# Antibody variants against the transglycosylase RlpA

The target was the endolytic peptidoglycan transglycosylase RlpA from Alphaproteobacteria.

Target sequence: MNFKIRMAMLAVATTGLFSITAMEAQAARCGGASWYALTSRTASGERMNPAGLTAAHKTLPLGTKVKVTNQRNGKSLVVRINDRGPFIKGRVLDLSKGAAQRLGFVGAGHTNVCFTPL

Starting antibody Fv, numbered sequentially along each chain: VH: QVQLVQSGAEVKKPGSSVKVSCKASGYSFTSSDFSWVRQAPGQGLEYLGYIFADSGFTNYNDKFKGRVTITADKSTSTAYMELSSLRSEDTAVYYCARESVNVDHEKEQVWGQGTMVTVSS VL: DVVMTQSPLSLPVTLGQPASISCRSSQSLLYNPFENMLYWFQQRPGQSPRRLIYKASKRASGVPDRFSGSGSGTDFTLKISRVEAEDVGVYYCMQGVKLPYTFGQGTKLEIK

Backbone model:
Amino acid sequence: MNFKIRMAMLAVATTGLFSITAMEAQAARCGGASWYALTSRTASGERMNPAGLTAAHKTLPLGTKVKVTNQRNGKSLVVRINDRGPFIKGRVLDLSKGAAQRLGFVGAGHTNVCFTPL
Amino acid sequence: QVQLVQSGAEVKKPGSSVKVSCKASGYSFTSSDFSWVRQAPGQGLEYLGYIFADSGFTNYNDKFKGRVTITADKSTSTAYMELSSLRSEDTAVYYCARESVNVDHEKEQVWGQGTMVTVSS
Amino acid sequence: DVVMTQSPLSLPVTLGQPASISCRSSQSLLYNPFENMLYWFQQRPGQSPRRLIYKASKRASGVPDRFSGSGSGTDFTLKISRVEAEDVGVYYCMQGVKLPYTFGQGTKLEIK
């Protein structure tokens, strides 16, 4: 739980409960992320651009912007959801190669991330 | 110590359903994928599907389409697999397995002890 | 479905000698240039499966150094440098790149 959500919950118990319901939709989600460089069409109908700043997610609406933080190095980046997946076990987000380069994990192939819809 | 404890063996008639439980201890339940795999007597391994416990997202082997349902109960840290319209060829040991979605724990996979389901008339 | 083919299906080995098991997939298991989604499992008689190798070459927790995996794309190998009595069992490869995940037929390792 991030500090903002905890601070809001501590400020006002009853009002914070209603506000926390709305703010919990913004809570960070965390887990393993990979990257891929395939140029097939995405679920949005776009051709995958490896140099772009995009990601795949199982359920977030296509077009959603998310702030992604690489937990190993603290780097952050905003990407746009344009695809579905990852459907492989153990992953919560797949990034374009360009996004992985900016987040500093291309060579590792994967990292732990946290991300928040904007 | 991480453990997965499955429910006991079951004998079922054709056409009925079975629901196997898989209780997890020693982990964050919601940071986990739970897989279900079966093994018919003298045969190899066959993947049924998985659930991501945090979101409830499931993905199934199409061979079992409409007959398999995988669920998770966060309050009891228990994953379930239900197989309906049972046939004699569904006789198998059913395993659950758990992995973390945290990359730092990806070396670690745990299997339940298996649950024998026998389908006979 | 991705077809996983193991060879040999039966592998008698003398204690202390090396063993090698081949696994071939009907399509590439590369997810990106650094990740081959290929896994090796061991099932000892009467026991649940246990994962030995993940991502083609990485050893799972608690797996002895005598087990190693190699290969990329469609061709993979599990090696045991010196077979011990507790290595008796059936070995399975599995692909984790495309649902449904699929296993090889298994290789039964026996001490001769």

Nothing was measured at the bench; all structures and outcomes were computed predictions.

## Step 1

Heavy-chain N102D changed a CDR-H3 asparagine that hydrogen-bonded to target Asn112. The mutant was predicted to stick better than the starting design and became the reference for further mutations. Asp102 kept the bond while contacts around target Lys89 shifted, leaving no clear explanation.

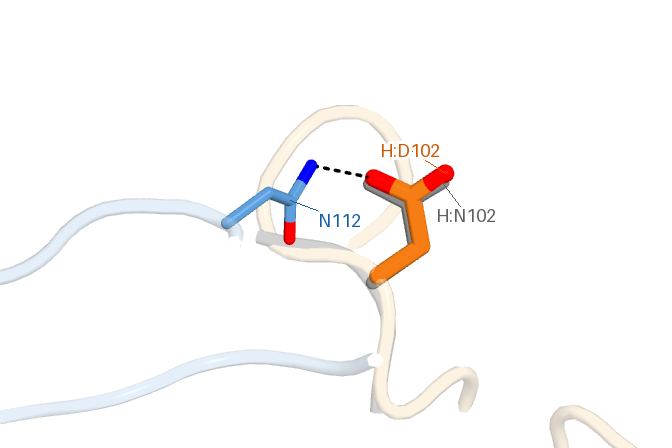
Heavy-chain N102D beside target Asn112, with the old side chain gray, the new one orange and the target blue. In every panel, a dashed line is a polar contact in that particular model; the description keeps to bonds found in a majority of the models.

## Step 2

In heavy-chain Y50Q/V103A, Tyr50 had only grazed target Lys58, whereas Val103 had rested against target His110, Thr111 and Asn112. The modelled mutant looked like a large step backward and was dropped. It found no reliable binding position; lost packing at 103 was plausible, but either mutation could have been responsible.

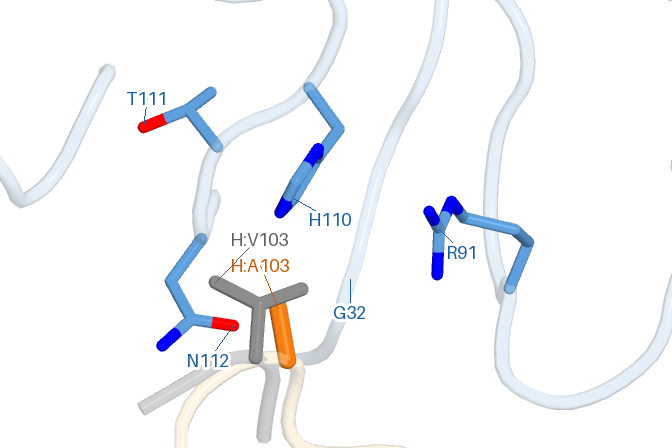
Heavy-chain V103A with target His110, Thr111 and Asn112.

## Step 3

Heavy-chain D33E/V103L lengthened that same valine and a CDR-H1 aspartate that brushed target Gly90. Afterward, the binder was expected to bind tighter, and it became the reference. Glu33 formed a salt bridge with target Lys89 and hydrogen-bonded to the Gly90 backbone, while Leu103 added contact with target Gly32. Extra reach at either site may have helped.

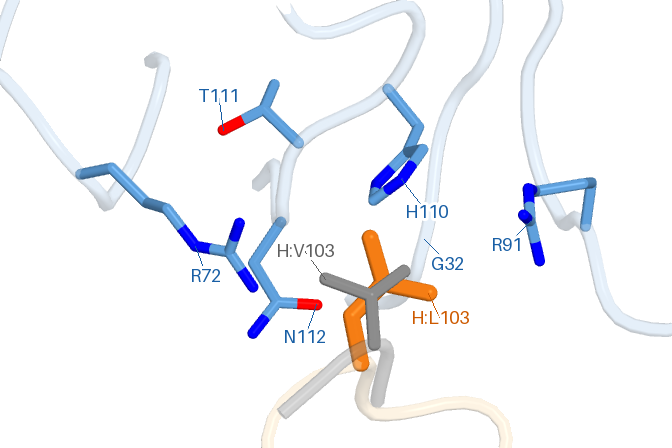
Heavy-chain V103L with target Gly32, His110, Thr111 and Asn112.

## Step 4

Heavy-chain E33Y/F57L came with light-chain Y31T. Glu33 had paired with target Lys89, and Phe57 had covered target Lys58, Thr59 and Phe87. Tyr31 had lain against target Ser34, Tyr36 and Ile88 and hydrogen-bonded to Asp94. Predicted affinity fell sharply, and the reference stood. No dependable complex emerged, perhaps because a charge pair and two aromatic contacts were disturbed together.

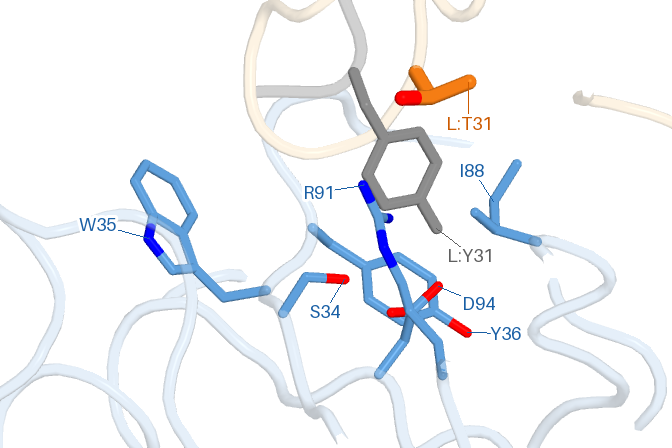
Light-chain Y31T with target Ser34, Tyr36, Ile88 and Asp94.

## Step 5

Heavy-chain E106D shortened a salt-bridge partner of target Arg91, and light-chain F34Q replaced a ring touching target Trp35, Val106, Gly107 and Gly109. This binder was predicted to stick far worse than the reference and was discarded. Asp106 made no lasting contact, probably for lack of reach, and Gln34 lost Trp35 and Val106.

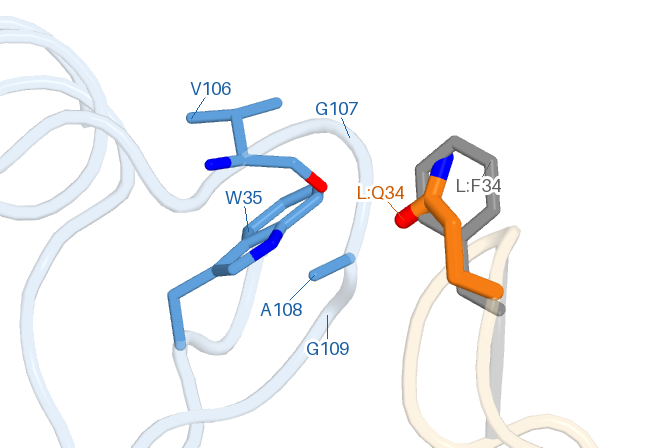
Light-chain F34Q with target Trp35 and Val106 through Gly109.

## Step 6

Light-chain Y101T replaced a CDR-L3 tyrosine that leaned on target Lys89 and hydrogen-bonded to the Phe87 and Lys89 backbones. In the model it looked like a step backward, so tyrosine stayed. Thr101 seemed too short to make those bonds, and heavy-chain Glu33 also lost its salt bridge.

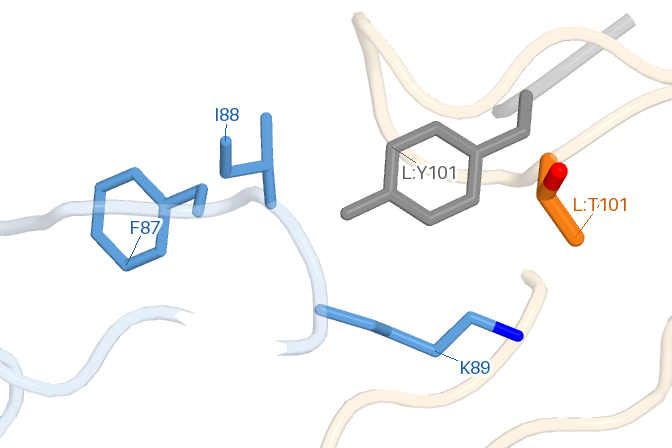
Light-chain Y101T with target Phe87, Ile88 and Lys89.

## Step 7

Heavy-chain E99D shortened an acid paired with target Lys89, while light-chain L99P changed a residue with no persistent target contact. After these mutations, tighter binding was predicted, and both were kept. Asp99 retained the salt bridge and Pro99 met target Phe87. The gain may have reflected a better fit around the lysine, a stiffer CDR-L3, or both.

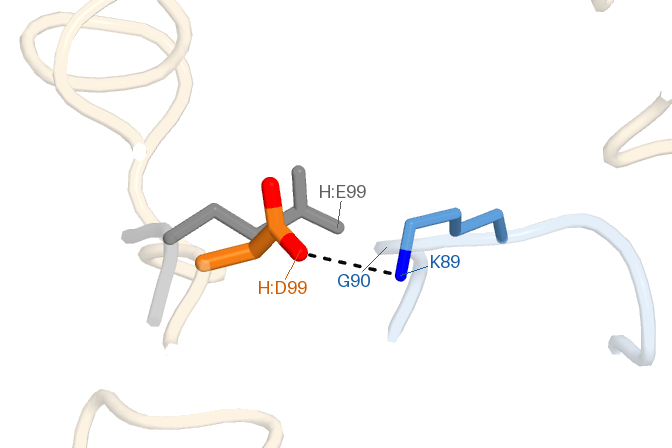
Heavy-chain E99D with target Lys89 and Gly90.

## Step 8

Heavy-chain F57Y added a hydroxyl to the ring over target Lys58, Thr59 and Phe87; light-chain Y101P removed the tyrosine holding the target backbone. Computed affinity dropped steeply, and neither was kept. Tyr57 preserved its packing, but Pro101 lost steady contact. Given step 6, position 101 was the likelier cause.

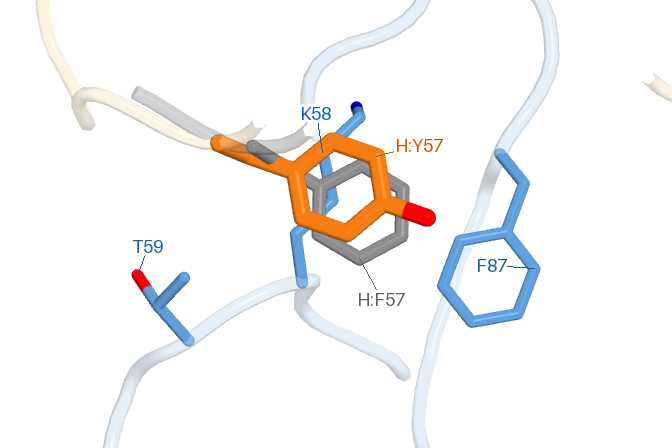
Heavy-chain F57Y with target Lys58, Thr59 and Phe87.

## Step 9

Light-chain G96D replaced a glycine that hydrogen-bonded to target Lys89, backbone to backbone. The mutant was predicted to stick far worse than the reference, which stayed. Asp96 touched target Ile88 and Lys89 and bonded to the latter's backbone, but the original main-chain pairing disappeared. Crowding probably outweighed any attraction to the lysine.

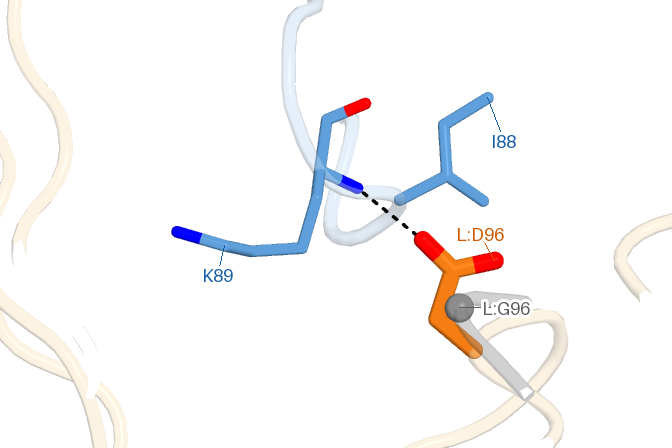
Light-chain G96D with target Ile88 and Lys89.

## Step 10

Heavy-chain L103V trimmed the leucine against target Gly32 and His110 through Asn112; light-chain F34G removed the ring against target Trp35 and Gly107 through Gly109. Honestly, the prediction looked like a wash, and the reference remained. Val103 lost Gly32, and Gly34 merely skimmed the surface. The ring thus seemed dispensable, casting suspicion on heavy-chain E106D in step 5.

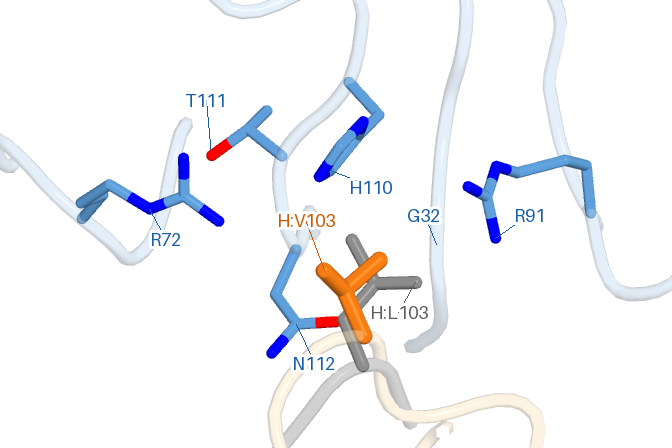
Heavy-chain L103V with target Gly32, His110, Thr111 and Asn112.

## Step 11

Heavy-chain S35G and light-chain G96S changed two hydrogen-bond partners of target Lys89. Afterward, the binder was expected to bind more loosely and was set aside. Both bonds vanished, although Ser96 touched the lysine. This fitted a preference for glycine at light-chain 96, but the missing heavy-chain hydroxyl could also have mattered.

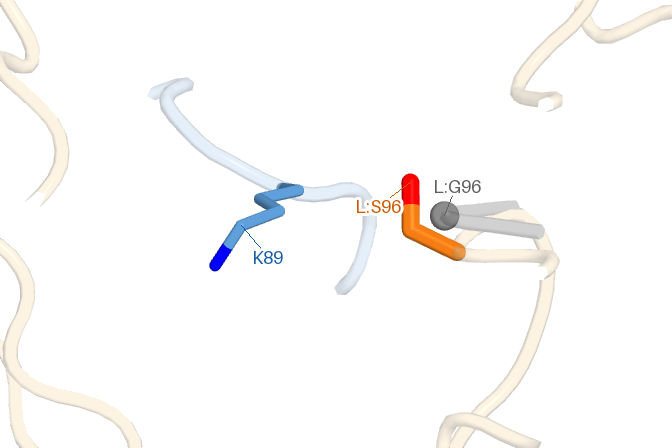
Light-chain G96S with target Lys89.

## Step 12

Light-chain F34Y/E35N altered the ring on target Trp35 and a glutamate that paired with target Arg91 and hydrogen-bonded to Ser34 and His110. Predicted affinity held, and the reference was unchanged. Tyr34 packed as before, while Asn35 traded those interactions for a bond to the target Gly109 backbone. Either the glutamate mattered little or its loss was offset.

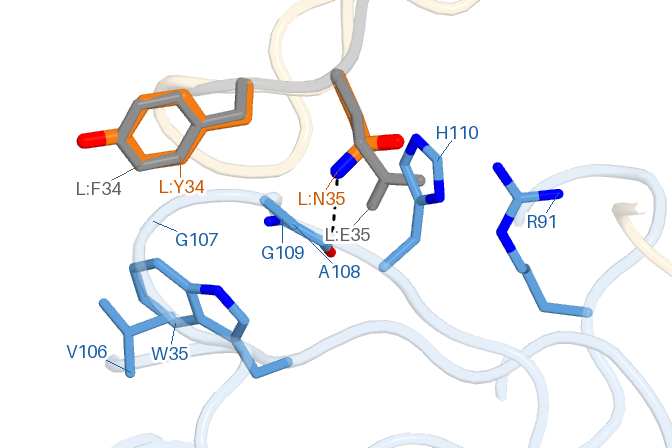
Light-chain F34Y/E35N with target Trp35, Arg91, Gly109 and His110.

## Step 13

Heavy-chain S55T/D102N accompanied light-chain K55N. Ser55 had grazed target Arg29 and Thr59, Asp102 had bonded to target Asn112, and Lys55 had sat near target Arg91. This binder was predicted to stick better and became the reference. Thr55 stayed peripheral, Asn102 kept the bond, and Asn55 brushed target His110. Since D102N undid step 1, relief of lysine–arginine repulsion was the most plausible explanation, though it was not tested alone.

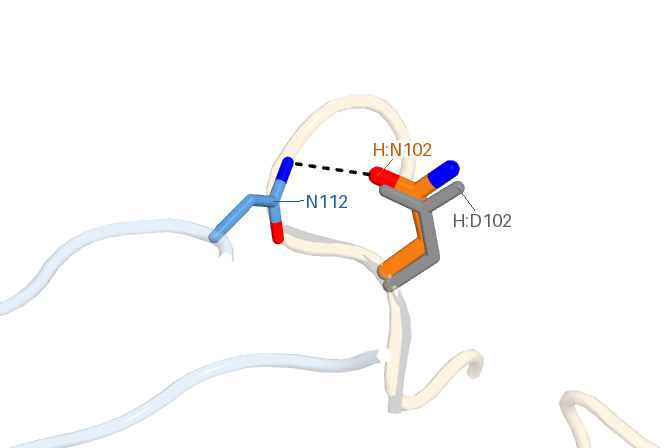
Heavy-chain D102N with target Asn112.

## Step 14

Heavy-chain V101L enlarged a valine touching target Gly31 and Val92, and light-chain Y39I replaced a ring against target Lys89. The modelled mutant looked no better or worse and was not adopted. Leu101 kept a backbone bond to target Gly32 and exchanged Gly31 for Gly90, while Ile39 scarcely reached Lys89. Heavy-chain Glu106 lost its salt bridge, suggesting that this pairing was not essential.

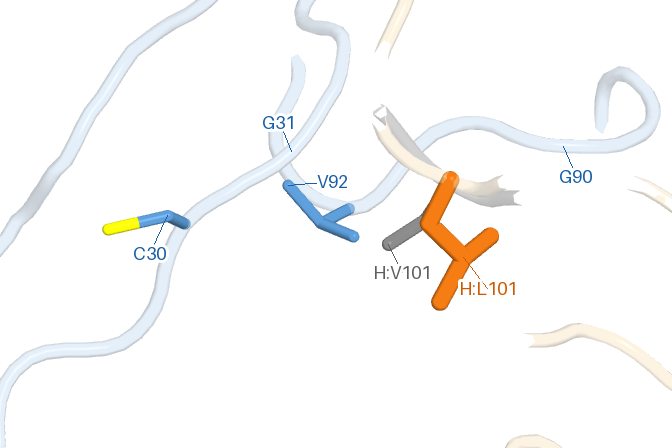
Heavy-chain V101L with target Gly31, Gly90 and Val92.

## Step 15

Heavy-chain F57Q replaced the ring over target Lys58, Thr59 and Phe87, while light-chain E35N again removed a partner of target Arg91. As a result, computed affinity decreased, and the reference stood. Gln57 lost Phe87, and Asn35 bonded only to target His110. Because E35N had been tolerated in step 12, albeit in different company, lost aromatic packing seemed the likelier cause.

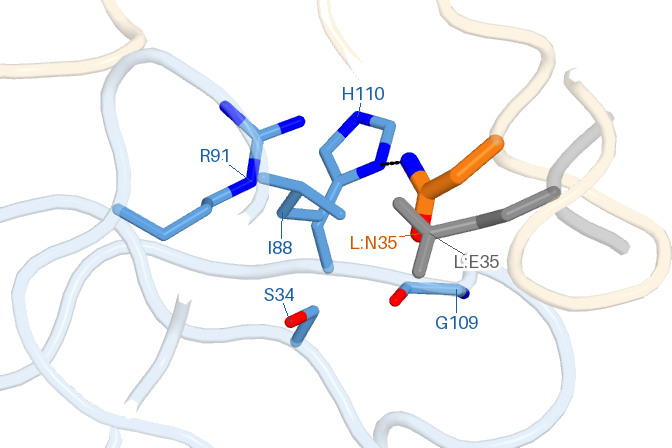
Light-chain E35N with target Ser34, Arg91 and His110.

## Step 16

Heavy-chain D54E lengthened a CDR-H2 acid paired with target Arg29. The mutant was predicted to stick about as well as the reference, which was retained. Glu54 lost the salt bridge, implying that it had contributed little.

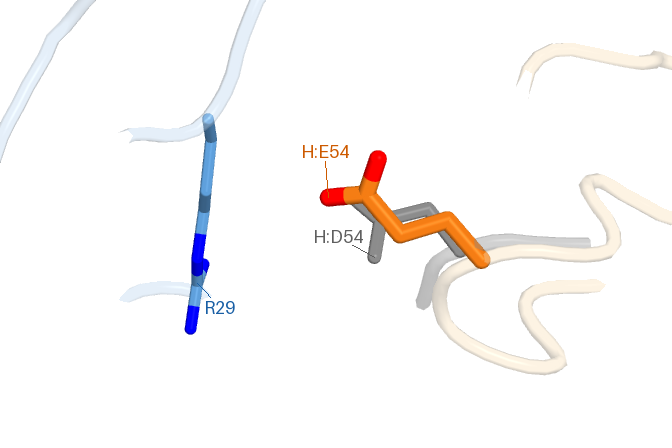
Heavy-chain D54E with target Arg29.

## Step 17

Heavy-chain L103F enlarged the leucine against target Gly32 and His110 through Asn112; light-chain P99A replaced the proline on target Phe87. The prediction looked like a setback, and both were dropped. Phe103 reached target Arg91 but lost its packing against Asn112, and Ala99 hardly met Phe87. Excess bulk or the missing proline could have explained it.

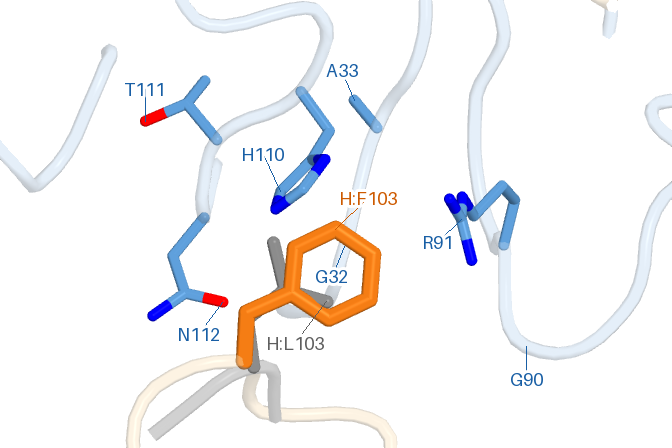
Heavy-chain L103F with target Gly32, Arg91 and His110 through Asn112.

## The resulting design

The best design came from step 13 and was predicted to bind far better than the start. It carried heavy-chain D33E/S55T/E99D/V103L and light-chain K55N/L99P.

Final sequence: VH: QVQLVQSGAEVKKPGSSVKVSCKASGYSFTSSEFSWVRQAPGQGLEYLGYIFADTGFTNYNDKFKGRVTITADKSTSTAYMELSSLRSEDTAVYYCARDSVNLDHEKEQVWGQGTMVTVSS VL: DVVMTQSPLSLPVTLGQPASISCRSSQSLLYNPFENMLYWFQQRPGQSPRRLIYNASKRASGVPDRFSGSGSGTDFTLKISRVEAEDVGVYYCMQGVKPPYTFGQGTKLEIK

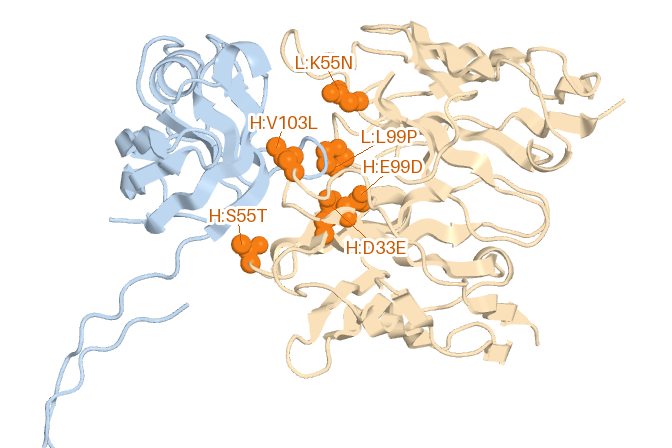
The whole final complex, with the target pale blue, the binder pale orange and side chains differing from the start as orange spheres.

## What this target wanted

Above all, the predictions favored enclosing target Lys89, with acids at heavy-chain 33 and 99, serine at heavy-chain 35, and light-chain Gly96 and Tyr101 holding the target backbone. The last two had the clearest support, from single mutations.

The favored designs also met target Phe87 with an aromatic ring at heavy-chain 57 and proline at light-chain 99, kept light-chain Tyr31 against target Asp94, and laid leucine or valine at heavy-chain 103 along the target's His110–Asn112 strand. These preferences were inferred from combined mutations. Heavy-chain 54 and light-chain 34 appeared more forgiving.

The predictions argued against adding a side chain at light-chain 96 or shrinking light-chain Tyr101. More tentatively, they disfavored alanine or phenylalanine at heavy-chain 103, a shorter acid at heavy-chain 106, and positive charge beside target Arg91.